An isoleucine with a leucine beside it sits in a loop of the target, a YokE-like PH domain-containing protein from Erysipelothrix. The starting design, a helical minibinder of 63 residues, meets this loop mainly with its first and third helices.

Target sequence: MKLKLDKQYLTELMQTYGTPGVESHAIYAVQQKAFTVTMSPKILILEPNVIVILSLHPFSLKVNSVETYRLDGNTQVIAKRGILFYKLKLKVNGKKVFKANVNKTVMGLNDIQKPGIQALLKY

Starting binder: DEYEREVEYLKEQIREDGKEQGIPEEAVERLVRAIRRRAEQGASIDSLYVIVEAFDEELKENN

The two are predicted to dock like this:
């Protein structure tokens, strides 16, 4: 079965890895892998009190790993405006635990991406 | 054709975002030209976004 990065797949990921009954948003982001210029695709599931980070295999788009960060008083979500990206940092107790570029637009996915960015910016 | 459409979309988004952020048109057009040249050399779309990121980091260092 060949996976595509489309609305159906993102919806399935949100249903599988999100918290049942909680309103959530998905955003696509990329992270530059160490020792290379290759971008690593990420899907972030944004919930009121949790961010779930799915690392996707770049070719198969299967989920390779899942990271979950609870958003409490010790957690900072920082999104700085850049050209074509919001530069996202997550800090826990002042220490950076995650960094990625969140695309401002994604061809074919802007119906999901743009509302997701608005949710990201409200943290 | 699909690639060319994506490259044109990228250039348009750079211009729109640069204008919205108040980046000098001359700097925006330098980036657009760099994108065009690398696309003409067959660079992947991922590589073009790396160029955008590098340009954005350069702007922040000069502020």
């Amino acid at each position: 079965m060949k996976l595509k990065l489309d609305k159906q797949y993102l919806t399935e990921l949100m249903q599988t890895y999100g918290t049942p009954g909680v309103e959530s948003h998905a955003i696509y982001a990329v992270q530059q892998k160490a020792f290379t210029v290759t971008m690593s695709p990420k899907i972030l599931i944004l919930e009121p009190n949790v961010i779930v980070i799915l690392s996707l295999h770049p070719f198969s788009l299967k989920v390779n790993s899942v990271e979950t960060y609870r958003l409490d008083g010790n957690t900072q979500v920082i999104a700085k405006r850049g050209i074509l990206f919001y530069k996202l940092k997550l800090k826990v107790n002042g220490k950076k635990v995650f960094k990625a570029n969140v695309n401002k637009t994604v061809m074919g996915l802007n119906d999901i991406q743009k509302p997701g960015i608005q949710a990201l910016l409200k943290y | 054709d699909e690639y060319e459409r994506e490259v044109e979309y990228l250039k348009e988004q750079i211009r729109e975002d640069g204008k919205e952020q108040g980046i000098p048109e001359e700097a925006v057009e330098r980036l657009v030209r760099a994108i065009r040249r690398r696309a003409e050399q067959g660079a992947s779309i991922d590589s073009l976004y790396v160029i955008v990121e590098a340009f954005d980091e350069e702007l922040k260092e000069n502020n």

The loop pair is target I83 and L84, and nearby lie the target's positively charged R81, K87 and K104. All structures and binding changes here come from computation on predicted interfaces, and none is measured. Every substitution is in the binder, and each mutant is built on the running best and compared with it.

What does E20W do in helix 1? The mutant is predicted to bind more weakly. E20 forms a salt bridge with target R81, which a neutral tryptophan cannot keep. That loss is a plausible cause, though the mutant cannot be placed reliably on the target.

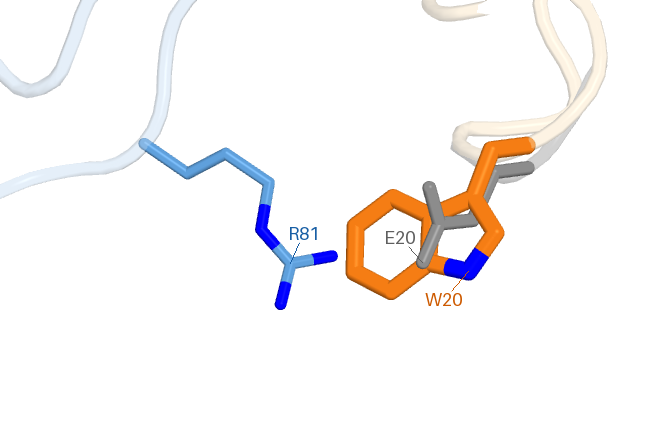
E20W beside target R81, with the old side chain gray, the new one orange and the target blue. Here and below, any dashes link polar atoms that lie close in one sampled model; the text counts only contacts that most of the models share.

How does Q13T+D17F fare on the same helix? Computed binding goes down. Q13 only grazes the target, but D17 hydrogen-bonds to the backbone of target L84 and pairs with target K104. Phenylalanine can form neither bond, although with both substitutions together and an uncertain binding position, neither can be blamed alone.

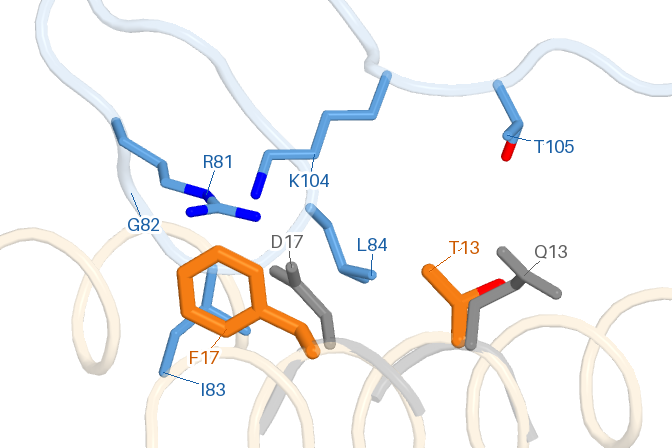
Q13T+D17F laid onto the earlier pose, near target L84, K104 and T105.

What if E57K reverses a charge in helix 3? Predicted affinity stays about the same, and the substitution is not kept. E57 forms a salt bridge with target K87, whereas lysine finds no lasting partner. The bridge seems to contribute little, as is common for charge pairs exposed to water.

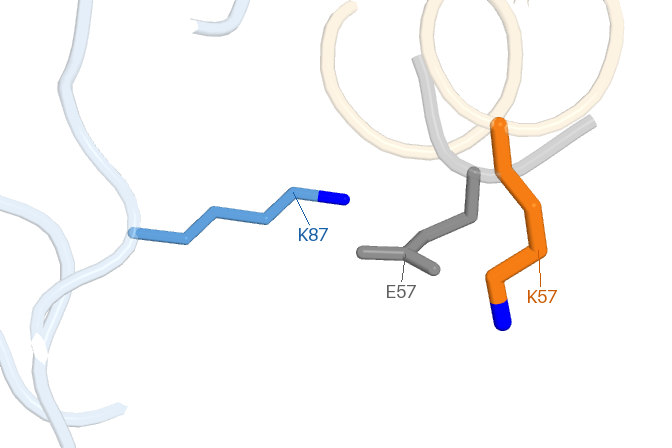
E57K beside target K87.

Does D46S matter, earlier in helix 3? Predicted affinity falls. D46 only brushes target M39, and the serine mutant has no dependable bound arrangement, so the contacts do not explain the drop.

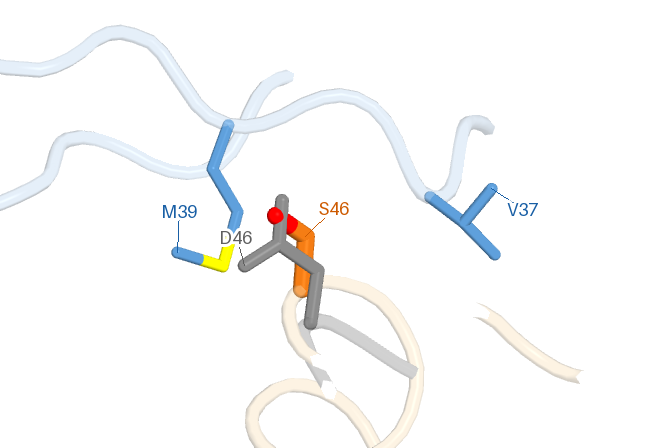
D46S near target V37 and M39.

What follows from E6G+I23T+D56E? This is expected to be a weaker binder. E6 hardly reaches target M107, but the binder's loop residue I23 rests against target I83, and D56 hydrogen-bonds to that isoleucine's backbone while pairing with target K87. The mutant's placement is uncertain. A more polar threonine, a longer acid or a helix-loosening glycine could each be responsible.

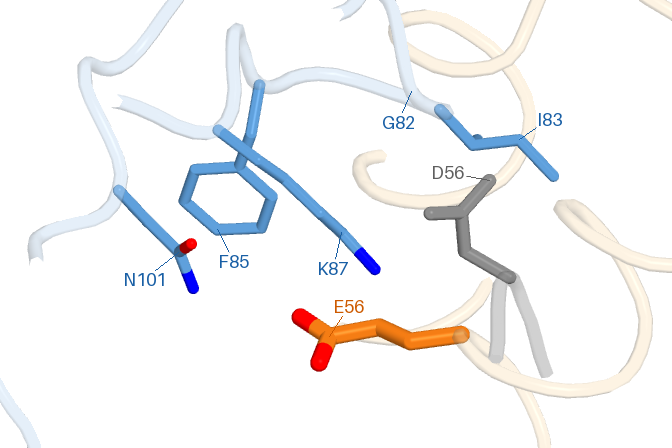
D56E laid onto the earlier pose, near target G82, I83 and K87.

And Y9Q+Q13Y+D17L, all in helix 1? Predicted affinity decreases. Y9 hydrogen-bonds to target T105 and lies against target M107. The mutant gives up that ring, adds bulk at position 13 and removes the polar group that meets target L84 and K104. Without a trustworthy complex, these effects cannot be separated.

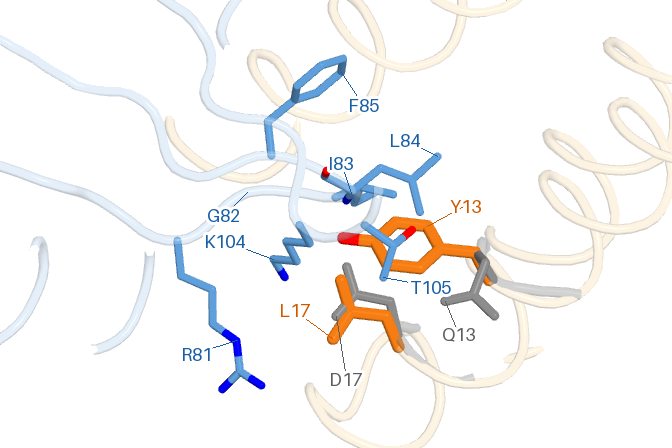
Q13Y+D17L laid onto the earlier pose, near target L84, K104 and T105.

What happens when Y49W enlarges a ring in helix 3? Computed binding goes down. Y49 sits against F85 in a target strand. Tryptophan may be too broad for that space, though its own contacts remain unresolved.

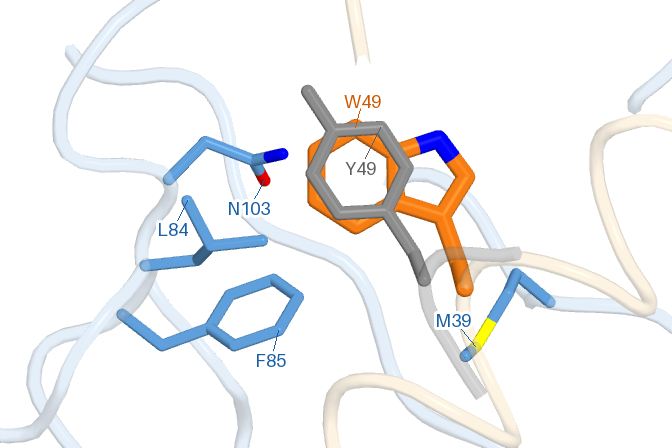
Y49W among target M39, L84, F85 and N103.

What about F55L+E57I, further along helix 3? The mutant is predicted to bind more weakly. F55 leans on target I83 and E57 pairs with target K87, but where their replacements sit is unclear. Since E57K makes little difference, losing the phenylalanine ring is the likelier cause, though it is not tested separately.

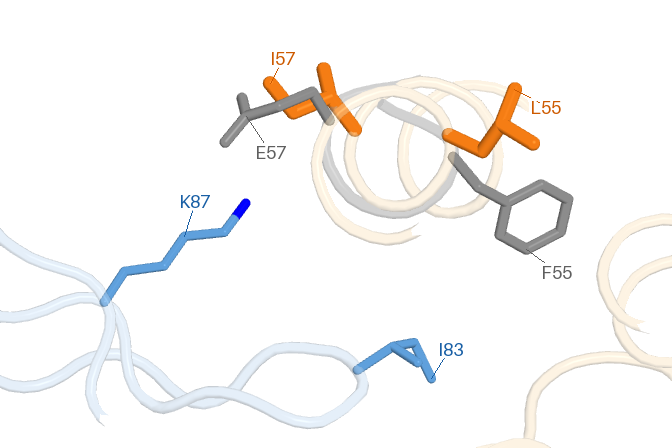
F55L+E57I beside target I83 and K87.

How does helix 1 respond to E6F+D17S? The mutant is predicted to bind more tightly and becomes the running best. F6 packs against target M107, which glutamate scarcely reached. S17 trades the salt bridge to target K104 for a hydrogen bond, and bonds to the backbone of target I83 instead of L84.

Elsewhere, binder Y49 gains a hydrogen bond to target N103, and binder K60 no longer sits near the like charge of target K87. A small polar group may suit the loop backbone, and a ring the greasy methionine, but neither substitution is tested alone.

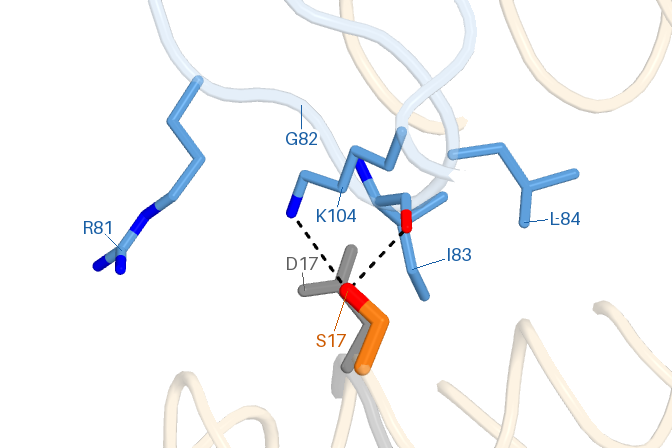
D17S beside target I83, L84 and K104.

Where does Y49W+E57A lead in helix 3? Predicted affinity falls sharply. Y49 now touches target M39 and F85 and bonds to target N103, while E57 still pairs with target K87. No reliable complex emerges for the mutant. Given the earlier single substitutions, suspicion rests mainly on tryptophan, which is bulkier than tyrosine and lacks its hydroxyl.

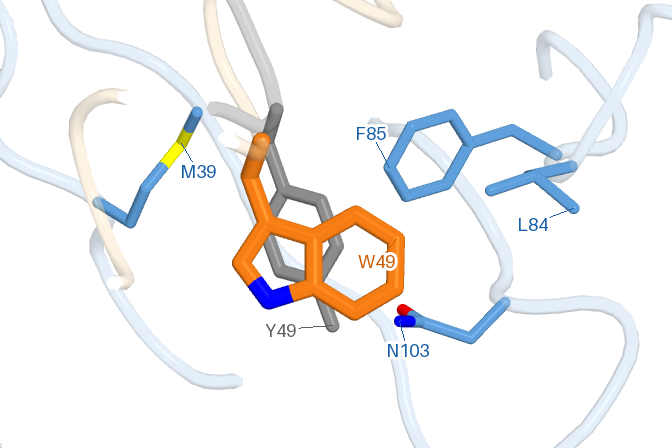
Y49W near target M39, F85 and N103.

What is the effect of D46A? Computed binding is essentially unchanged, so the running best keeps its aspartate. Alanine gives up a hydrogen bond to the backbone of target M39 but still touches M39 and its neighbour T38. It also reaches target V37, which binder V50 lets go. These gains and losses may cancel.

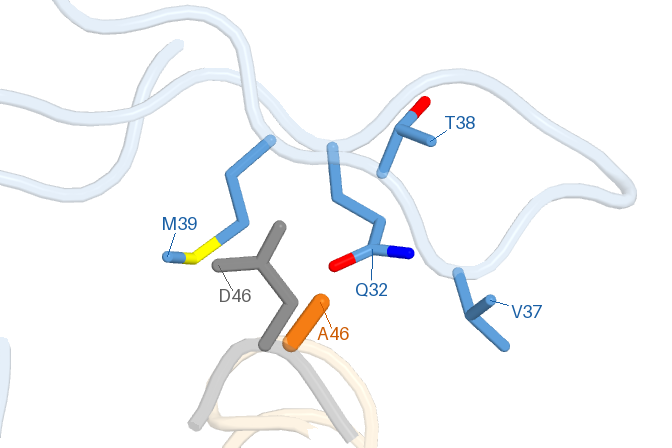
D46A beside target V37, T38 and M39.

How does Q21M fare in helix 1? Predicted affinity rises, and the substitution is carried forward. Glutamine lies along target R81 and hydrogen-bonds to the backbone of target G82. Methionine loses that bond but rests against both residues, suggesting that flexible nonpolar packing is worth more here.

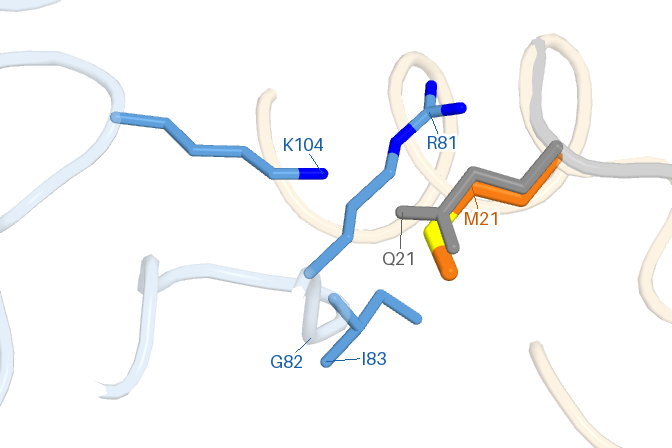
Q21M beside target R81 and G82.

What does E57A do by itself? Predicted affinity holds roughly level, and the running best stays as it is. Alanine drops the salt bridge to target K87 and makes no persistent contact in its place. This supports the inference that tryptophan drives the decline in Y49W+E57A.

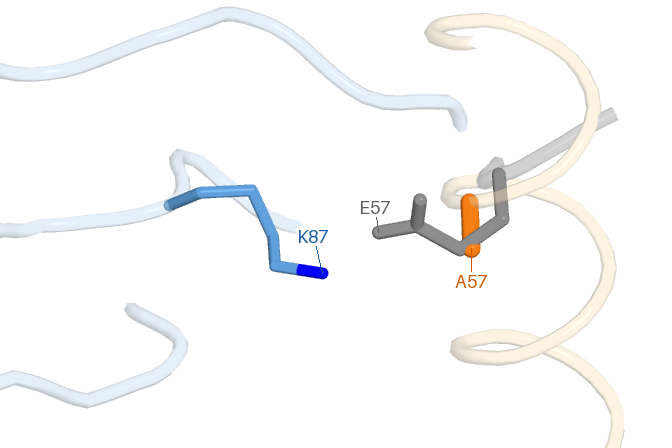
E57A beside target K87.

And L31P, in helix 2? The mutant is expected to be a weaker binder. L31 touches target I83, and proline does not hold that contact. Binder I23 also leaves this isoleucine, although binder M21 reaches it. Proline tends to disrupt helices, so it may distort the nonpolar pocket around the target loop.

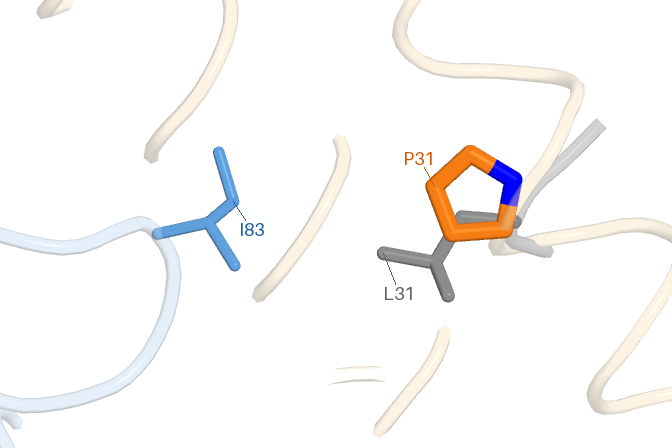
L31P near target I83.

What comes of L10M in helix 1? Computed binding goes up, making this the running best. Leucine and methionine each only skim target L84 at this stage, so the contacts offer no clear reason for the gain.

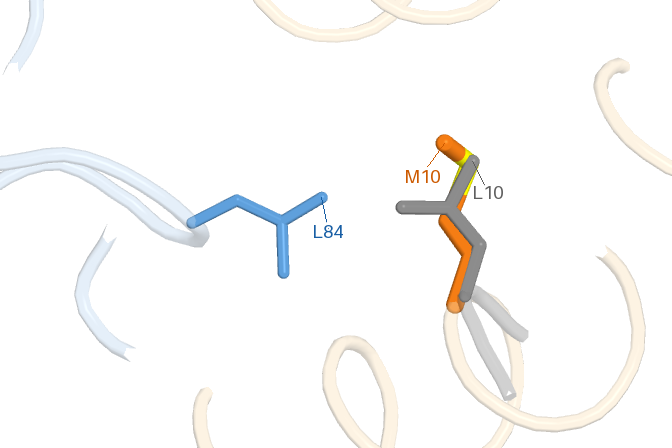
L10M near target L84.

What happens with Y9F, one position earlier? Predicted affinity decreases. The ring still meets target M107, but without the hydroxyl, the hydrogen bonds to target T105 and N110 disappear. Added packing by binder F6, M10 and Y49 apparently does not make up for them.

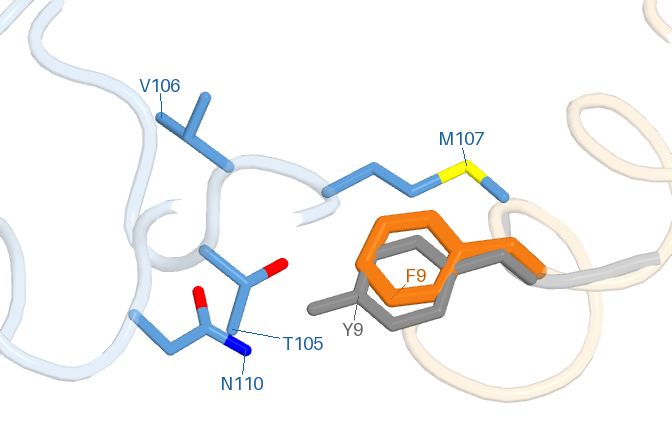
Y9F among target T105, M107 and N110.

How does helix 3 respond to V52I? The mutant is predicted to bind more weakly. Both side chains sit against target L84 and F85, so the contacts alone do not account for the result. The extra carbon may crowd an already snug fit.

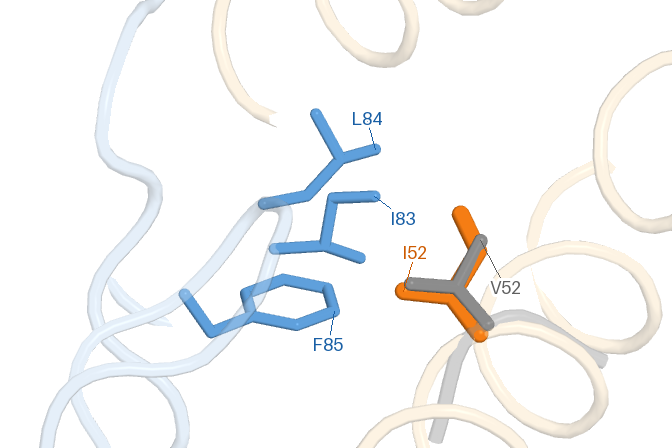
V52I beside target L84 and F85.

What does I14L+D46A+V50K do across helices 1 and 3? Predicted affinity increases, and all three substitutions are kept. L14 touches target I83 as well as the L84 that isoleucine met. A46 exchanges aspartate's hydrogen bond and packing with target M39 for contact with target V37, while K50 reaches target Q32 instead of the V37 that valine touched.

Elsewhere, binder Y9, M10 and I45 gain packing against target V106, L84 and M39, respectively. Broader nonpolar contact may explain the gain. D46A alone made little difference earlier, but the share of each substitution here is unknown.

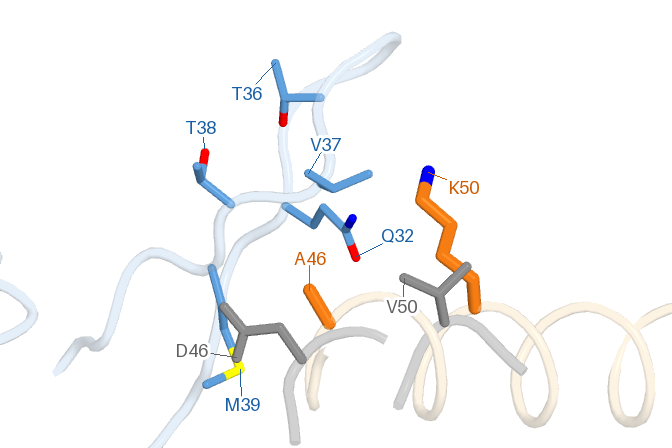
D46A+V50K near target Q32, V37 and M39.

This mutant is the overall best. It carries E6F+L10M+I14L+D17S+Q21M+D46A+V50K, has a confidently modelled interface and is predicted to bind far more tightly than the starting design.

Final binder: DEYERFVEYMKEQLRESGKEMGIPEEAVERLVRAIRRRAEQGASIASLYKIVEAFDEELKENN

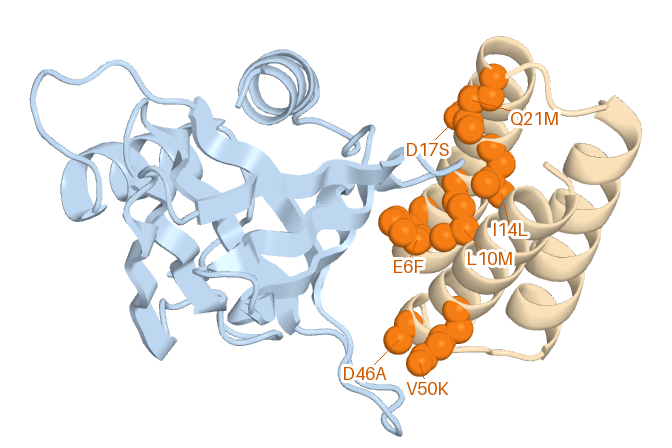
The final complex, with the target pale blue, the binder pale orange and the side chains that differ from the start as orange spheres.

The predictions favor a binder that surrounds target I83 and L84 with nonpolar side chains, here binder M10, L14, M21, I23, L31, V52 and F55. Methionine is preferred to leucine at binder position 10 and to glutamine at 21, and valine to isoleucine at 52. Short polar side chains, binder S17 and D56, hydrogen-bond to the loop's backbone. Two binder tyrosines combine packing with hydrogen bonds: Y9 at target T105, M107 and N110, and Y49 at target M39, F85 and N103.

Binder position 57 tolerates losing its salt bridge, and position 46 accepts alanine, though serine fares worse in the starting design. The predictions argue against tryptophan at binder position 20 or 49, proline at 31 and removing the hydroxyl at 9. Less certainly, since these come only in combinations, they also disfavor a large nonpolar group at 17 and smaller side chains at 23 and 55.